# Reviewing a minibinder against a putative endonuclease

The target, a putative endonuclease or one domain of it: MGINIRAKGAEGERQVIKMLTPIIQDVMREMEFPQDKVDAALKMVQRNQNQSAVGGNDLSNTFGMSIEVKRQEQLAINTWWTQCENAAMRNNELPVLIFKQNNKPWRFITWGFLHCPGDKGGWTSVRARVEFNEETFKTWFRAWVRGQLLNGWEARI

The starting design, a 65-residue minibinder: MKEVYKEGNTATAIIKSDDYDPKDPKSGKLKITVTKDDKGEYFLKLSGNMLPEKEDLKELVELLQ

Predicted starting complex, target first:
Amino acid sequence: MGINIRAKGAEGERQVIKMLTPIIQDVMREMEFPQDKVDAALKMVQRNQNQSAVGGNDLSNTFGMSIEVKRQEQLAINTWWTQCENAAMRNNELPVLIFKQNNKPWRFITWGFLHCPGDKGGWTSVRARVEFNEETFKTWFRAWVRGQLLNGWEARI
Amino acid sequence: MKEVYKEGNTATAIIKSDDYDPKDPKSGKLKITVTKDDKGEYFLKLSGNMLPEKEDLKELVELLQ
């Protein structure tokens, strides 16, 4: 029995939540947050029920990231990225595009920075579009969450 | 251990920690690919379980100059 497109998208979002939530809880434990706050993080990241008509930002309470999740076979990466970047700009957040095809690994795209020679013989930074595999993304996400918690980020209800 | 090379518009670094073991998923590994397209835009691809260091990224950008 085939999975319908709407259910496949919703399941993709739930799978990403299952990926991110343990990392958040682990970081909170490492930072010695009270157990009740660690337990509350289990329900912190959720599917966004008030999605904008223009798309993007599929998950709530993602530490300043505007996450777009795509679970479909036909790739439209540049179109998805534009939707994600526009949503992130409206929310003053970091765009993060996460997508998967059947029988292929999850792929993750966001902004990164490269150090390049500058005009005056020094070094500068230029923005680059970055793709991660899942394992490297989790490592980066863990560092991101820790940084945000250290700077006082709090979930919004 | 570190290998660095360039193929066309793409510079690649393959980095393995001193404790690298292909049978241990926690042992340190990272492949960094930097591509500069004909519009001068950069694309970075990371795979493995480590994050790139600034010096490794700088080296790859220099190869693409």

The binder's fourth strand pairs with the target backbone at Arg129, Glu131 and Asn133. The following loop meets a target helix at Thr136, Thr139 and Trp140, while the binder's helix lies over Leu114, His115, Cys116 and Trp123. Throughout, residues numbered above 100 are the target's, and the rest are the binder's.

All structures and outcomes here are computed predictions, untested by experiment.

## 1. K29R and V61E

Lys29, in the third strand, has no steady target contact, while helix residue Val61 rests on Leu114 and Cys116. With K29R and V61E, predicted affinity falls, and the starting design remains the working design. The mutant has no reliable pose. A carboxylate probably suits this nonpolar patch poorly, though neither change is tested alone.

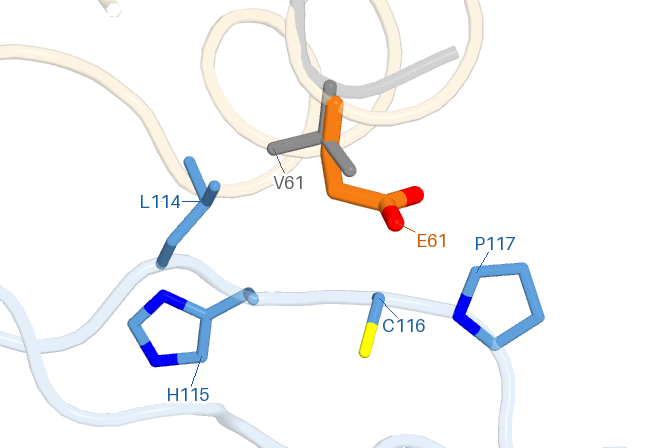
V61E near target Leu114 and Cys116, with the old side chain gray, the new one orange and target residues blue. Only one of the repeated predictions is pictured each time, with dashes for its possible hydrogen bonds; a bond that most other predictions lack is treated as absent in the text.

## 2. K58R and V61I

In the helix, Lys58 lies against Trp123, and Val61 against Leu114 and Cys116. Together, K58R and V61I appear to disfavor binding in the model, and are dropped. No dependable pose emerges. Both changes preserve chemistry but add bulk, so the helix may have little room here.

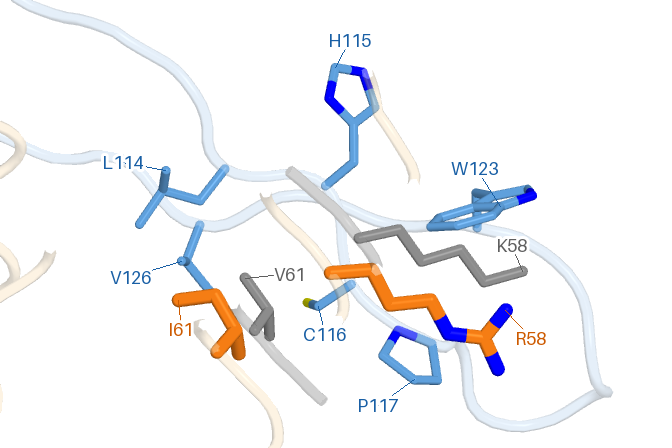
V61I and K58R near target Leu114, Cys116 and Trp123.

## 3. G48H

Gly48 opens the loop, its backbone hydrogen-bonding to Asn133 and Thr136. I'd call G48H a heavy loser for predicted binding. The mutant cannot be placed with confidence. Glycine permits close approach and unusual backbone angles, and histidine may compromise either.

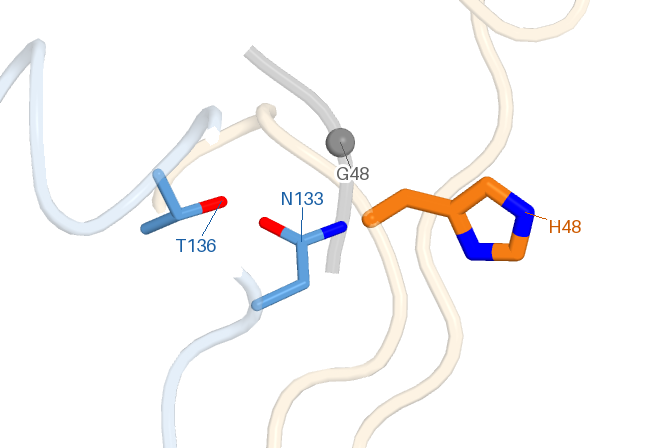
G48H near target Asn133 and Thr136.

## 4. G48H and E62L

G48H again replaces the glycine bonded to Asn133 and Thr136, while E62L replaces a helix glutamate that grazes Trp123. This mutant's affinity is estimated to be lower than the working design's. The drop is smaller than with G48H alone, so leucine may compensate somewhat, but the pose is too uncertain to show how.

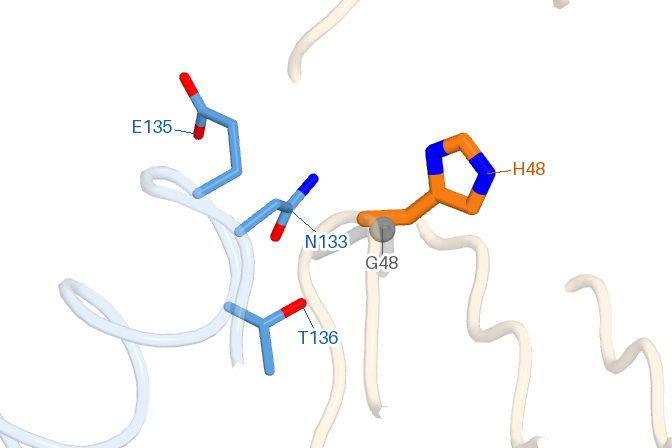
G48H near target Asn133, Glu135 and Thr136.

## 5. F43Y and L57I

Phe43, in the pairing strand, leans on Arg129, and helix residue Leu57 on Leu114. With F43Y and L57I, predicted binding worsens, and no trustworthy pose remains. Isoleucine branches next to the backbone and may fit the helix less well, but the added hydroxyl at 43 could also be responsible.

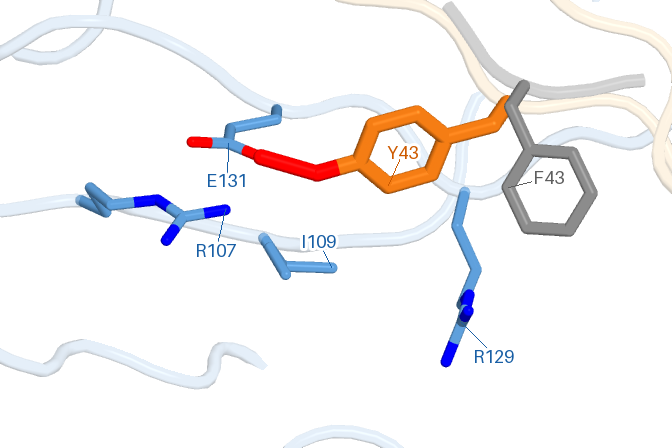
F43Y near target Arg129 and Glu131.

## 6. V34P and L51I

Val34, in the third strand, only brushes Leu114, while loop residue Leu51 sits on Thr139 and Trp140. Through V34P and L51I, predicted affinity falls steeply. The pose is unresolved. Proline removes a backbone hydrogen-bond donor and could disturb the binder's sheet, although reshaping residue 51 may also contribute.

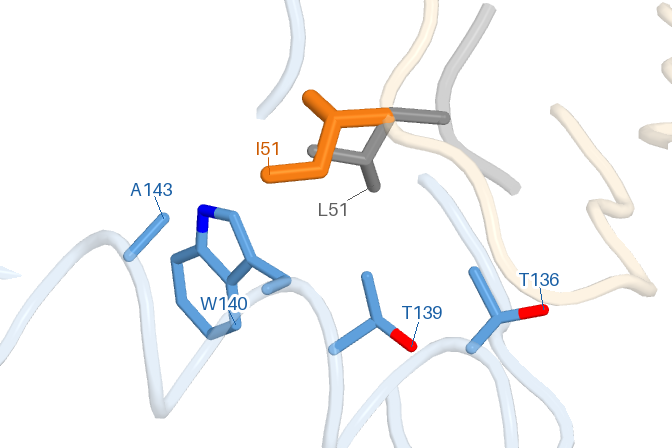
L51I near target Thr139 and Trp140.

## 7. K29H and K54E

Lys29 makes no lasting target contact, and helix residue Lys54 lies on His115. Together, K29H and K54E appear to favor binding strongly in the model, and this mutant becomes the working design.

His29 still has no steady partner, Glu54 only skims His115, and Lys58 gains contact with that histidine. Glutamate could suit a partly protonated His115, or steady the helix by pairing with Lys58 a turn away. These contacts do little to explain so large a gain, and neither change can claim it alone.

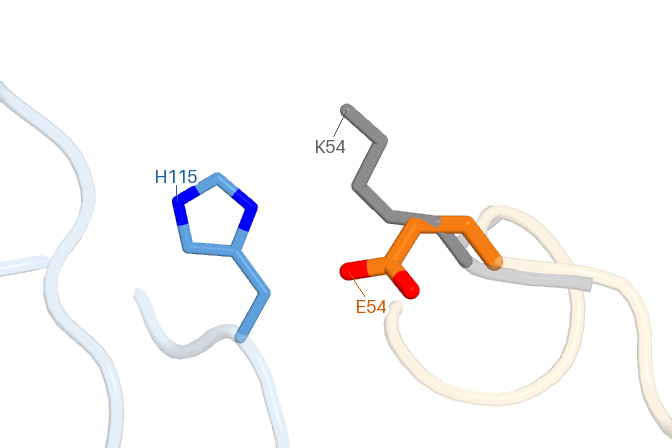
K54E near target His115.

## 8. G48S and E62L

In the working design, Gly48 bonds to Asn133 and Thr136, including the latter's backbone, and Glu62 rests on Trp123. I'd call G48S with E62L a heavy loser for predicted binding. No convincing pose forms. Even serine may be too much at 48, though E62L clouds that reading.

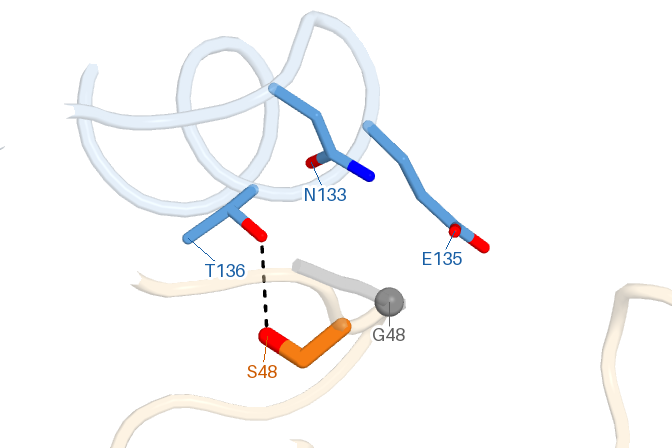
G48S near target Asn133, Glu135 and Thr136.

## 9. L44S

Leu44, in the pairing strand, touches Val130 and bonds backbone to backbone with Arg129 and Glu131. The L44S mutant's affinity is estimated to be far below the working design's. Its placement is uncertain. Serine could make the same backbone bonds, so the loss likely reflects the missing hydrophobic side chain.

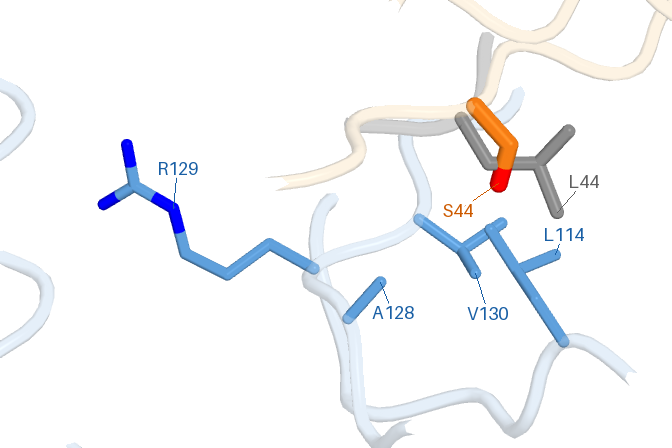
L44S near target Leu114, Arg129 and Val130.

## 10. L44F and L46Q

Leu44 and Leu46 both pair with the target backbone and touch Val130, with Leu46 also reaching Phe132 and Thr136. With L44F and L46Q, predicted binding worsens greatly, leaving no credible pose. Phenylalanine may crowd its site, or glutamine may be too polar for its surroundings; this mutant cannot separate the two.

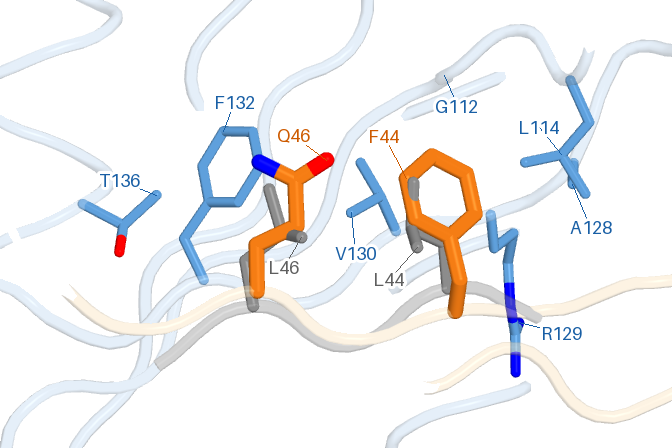
L44F and L46Q near target Val130, Phe132 and Thr136.

## 11. L57W

Leu57 meets Leu114 from the helix. Through L57W, predicted affinity holds about steady, and the working design keeps leucine. Trp57 retains the Leu114 contact, Val34 and Leu44 now settle against Leu114, and Leu44 reaches Ala128. Tyr42, however, loses Ala128 and its backbone bond to Arg129. A large nonpolar side chain seems tolerated, with gains and losses perhaps cancelling.

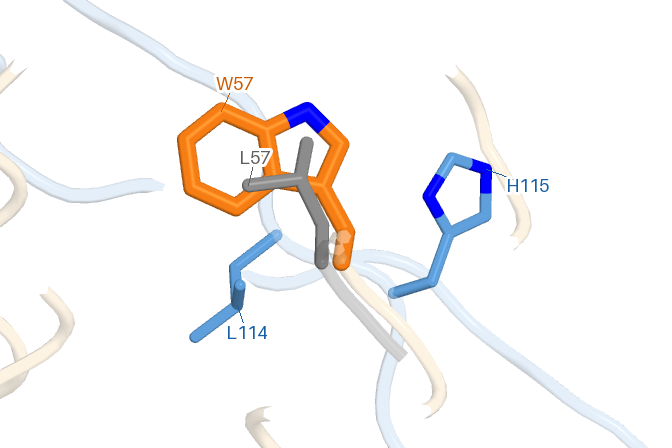
L57W near target Leu114 and His115.

## 12. F43D and L57K

Phe43 lies along Arg129, and Leu57 against Leu114. Together, F43D and L57K appear to disfavor binding strongly in the model, and are dropped.

Yet Asp43 forms a salt bridge with Arg129, Lys57 touches Leu114 and bonds to the Phe113 backbone, and Asn49 reaches Glu135. Tyr42 loses Ala128 and its Arg129 backbone bond. The new polar contacts probably fail to repay the cost of shedding water from charged groups and giving up hydrophobic surface.

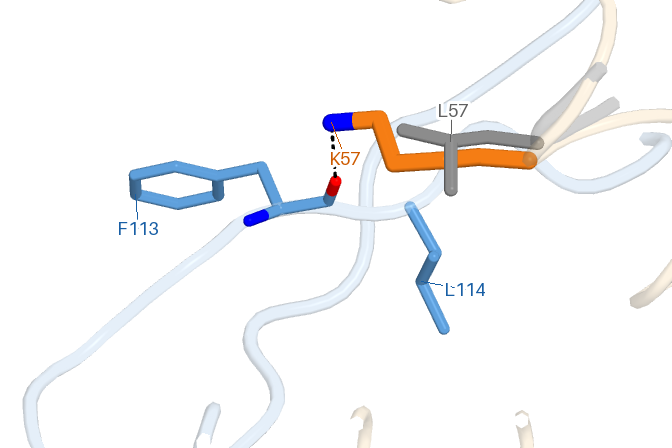
L57K near target Phe113 and Leu114.

## 13. E54P

Glu54, in the helix, has only a glancing contact with His115. I'd call E54P a heavy loser for predicted binding. Pro54 does sit against His115, and Val34 and Leu44 gain contact with Leu114, so the contacts do not explain the loss. Proline may distort the helix, or the negative charge may be missed.

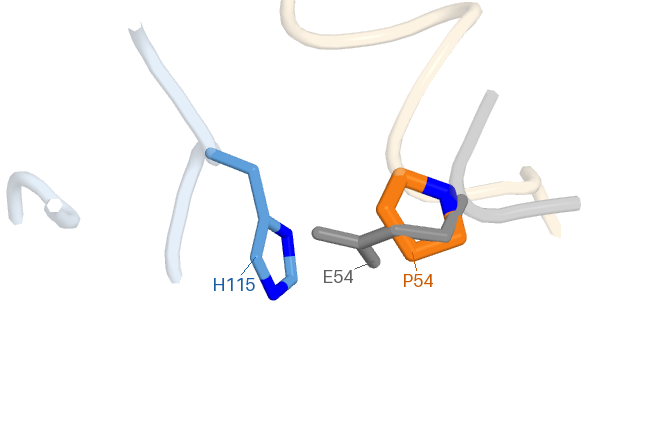
E54P near target His115.

## 14. L46Y

Leu46 covers Val130, Phe132 and Thr136, with backbone bonds to Glu131 and Asn133. The L46Y mutant's affinity is estimated to be higher than the working design's, so it takes over that role.

Tyr46 keeps all these contacts, and Leu44 adds Leu114 and Ala128. Tyr42 gives up Val126, Ala128 and its Arg129 backbone bond. The aromatic ring plausibly covers the nonpolar Val130 and Phe132 surface more fully while preserving the central strand pairing.

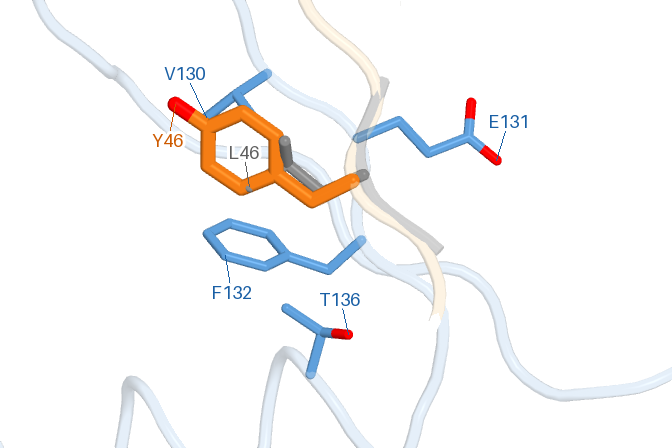
L46Y near target Val130, Phe132 and Thr136.

## 15. N49Y and E62R

Loop residue Asn49 has a backbone hydrogen bond to Thr139, and Glu62 touches Trp123. With N49Y and E62R, predicted binding worsens sharply. No firm pose is found. Tyrosine might upset a turn that suits asparagine, or reversing the charge at 62 might unsettle the helix.

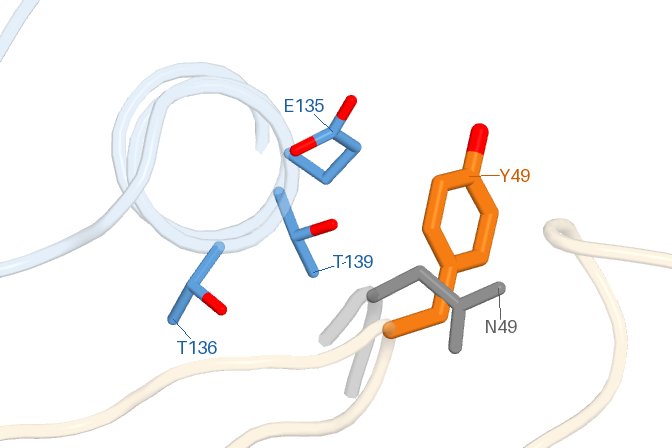
N49Y near target Glu135, Thr136 and Thr139.

## 16. L44E

Leu44 now nestles among Gly112, Leu114, Ala128 and Val130, still paired with Arg129 and Glu131. Through L44E, predicted affinity plunges, and the pose becomes unreliable. Burying a charge among these nonpolar residues is probably costly, which agrees with the result for serine.

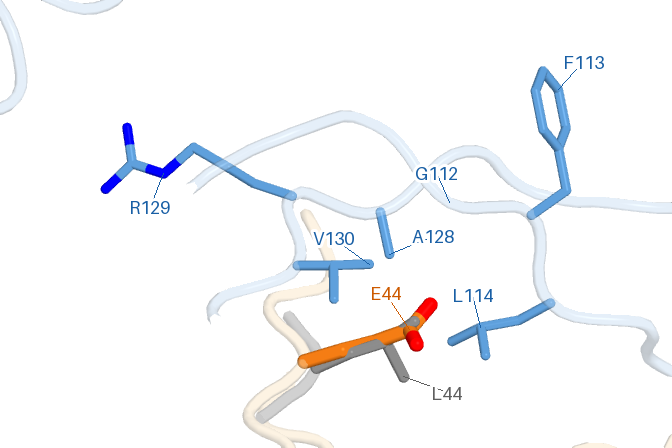
L44E near target Gly112, Leu114, Ala128 and Val130.

## 17. G48Q and L57V

Gly48 ties the loop to Asn133 and Thr136, and Leu57 contacts Leu114. Together, G48Q and L57V appear to disfavor binding strongly in the model. The mutant has no well-defined pose. This fits the earlier losses whenever residue 48 gains a side chain, but valine could account for it too.

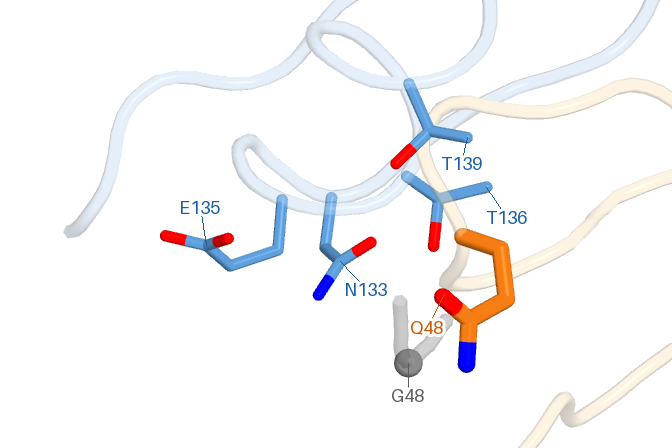
G48Q, laid onto the earlier design's pose, near target Asn133 and Thr136.

## 18. L57V

L57V alone shortens the helix side chain that meets Leu114. I'd call it a heavy loser for predicted binding, again without a secure pose. Valine may lack the reach of leucine and tryptophan, and it forms helices less readily. The previous mutant therefore says little about G48Q itself.

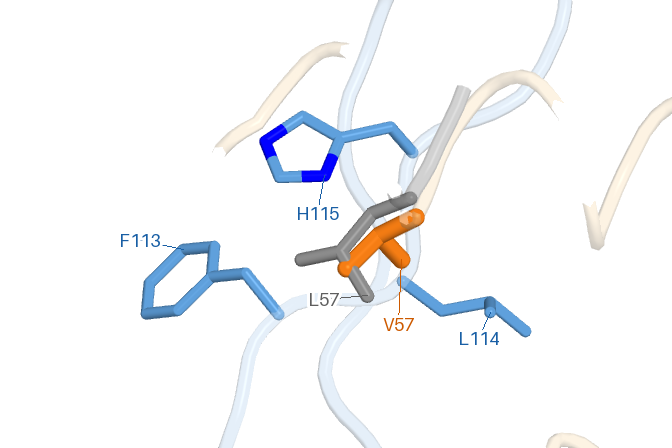
L57V near target Phe113, Leu114 and His115.

## 19. S47Y

Ser47 ends the pairing strand and touches Asn133. The S47Y mutant's affinity is estimated to be higher than the working design's, and the change is kept. Tyr47 stays on Asn133, and Asn49 gains a backbone hydrogen bond to Thr136, while Tyr46 loses contact with that threonine. The ring may offer Asn133 a broader surface and help seat the loop.

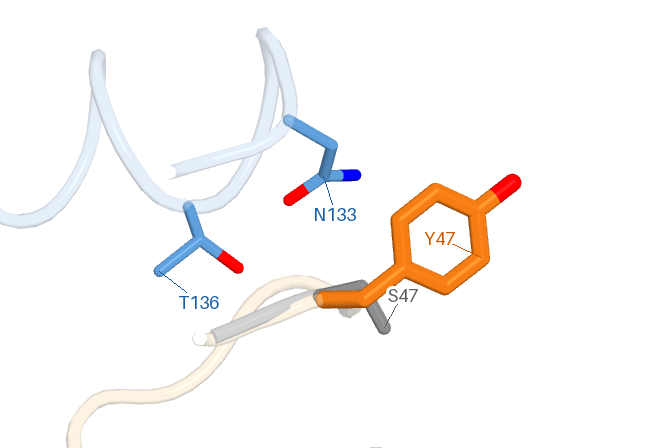
S47Y near target Asn133 and Thr136.

## What this target wants

The best design carries K29H, L46Y, S47Y and K54E: MKEVYKEGNTATAIIKSDDYDPKDPKSGHLKITVTKDDKGEYFLKYYGNMLPEEEDLKELVELLQ

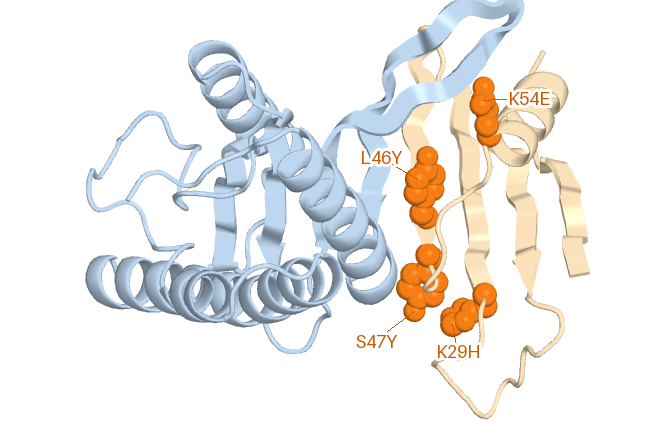
The final complex, with the target pale blue, the binder pale orange and side chains that differ from the start as orange spheres.

This design has a confidently modelled interface and is predicted to bind far better than the start.

The predictions favor a strand paired through binder residues 44 and 46 with the target's Arg129, Glu131 and Asn133. They favor leucine at 44 in the nonpolar pocket, tyrosine at 46 over Val130 and Phe132, and tyrosine at 47 against Asn133. In the loop, Gly48 and Asn49 supply backbone bonds to the target helix, and Leu51 covers Thr139 and Trp140. Of these loop residues, only the glycine is tested alone.

On the binder's helix, the predictions favor leucine or tryptophan at 57 against Leu114. Val61 on Leu114 and Cys116, and Lys58 and Glu62 on Trp123, are retained, though changed only in pairs. Glu54 hydrogen-bonds to His115 in the final model, but its apparent benefit is never separated from that of His29.

The predictions argue against polar or charged side chains at 44, replacing Gly48, valine at 57 and proline at 54. They also caution against trading hydrophobic packing for charged contacts, even when a salt bridge forms.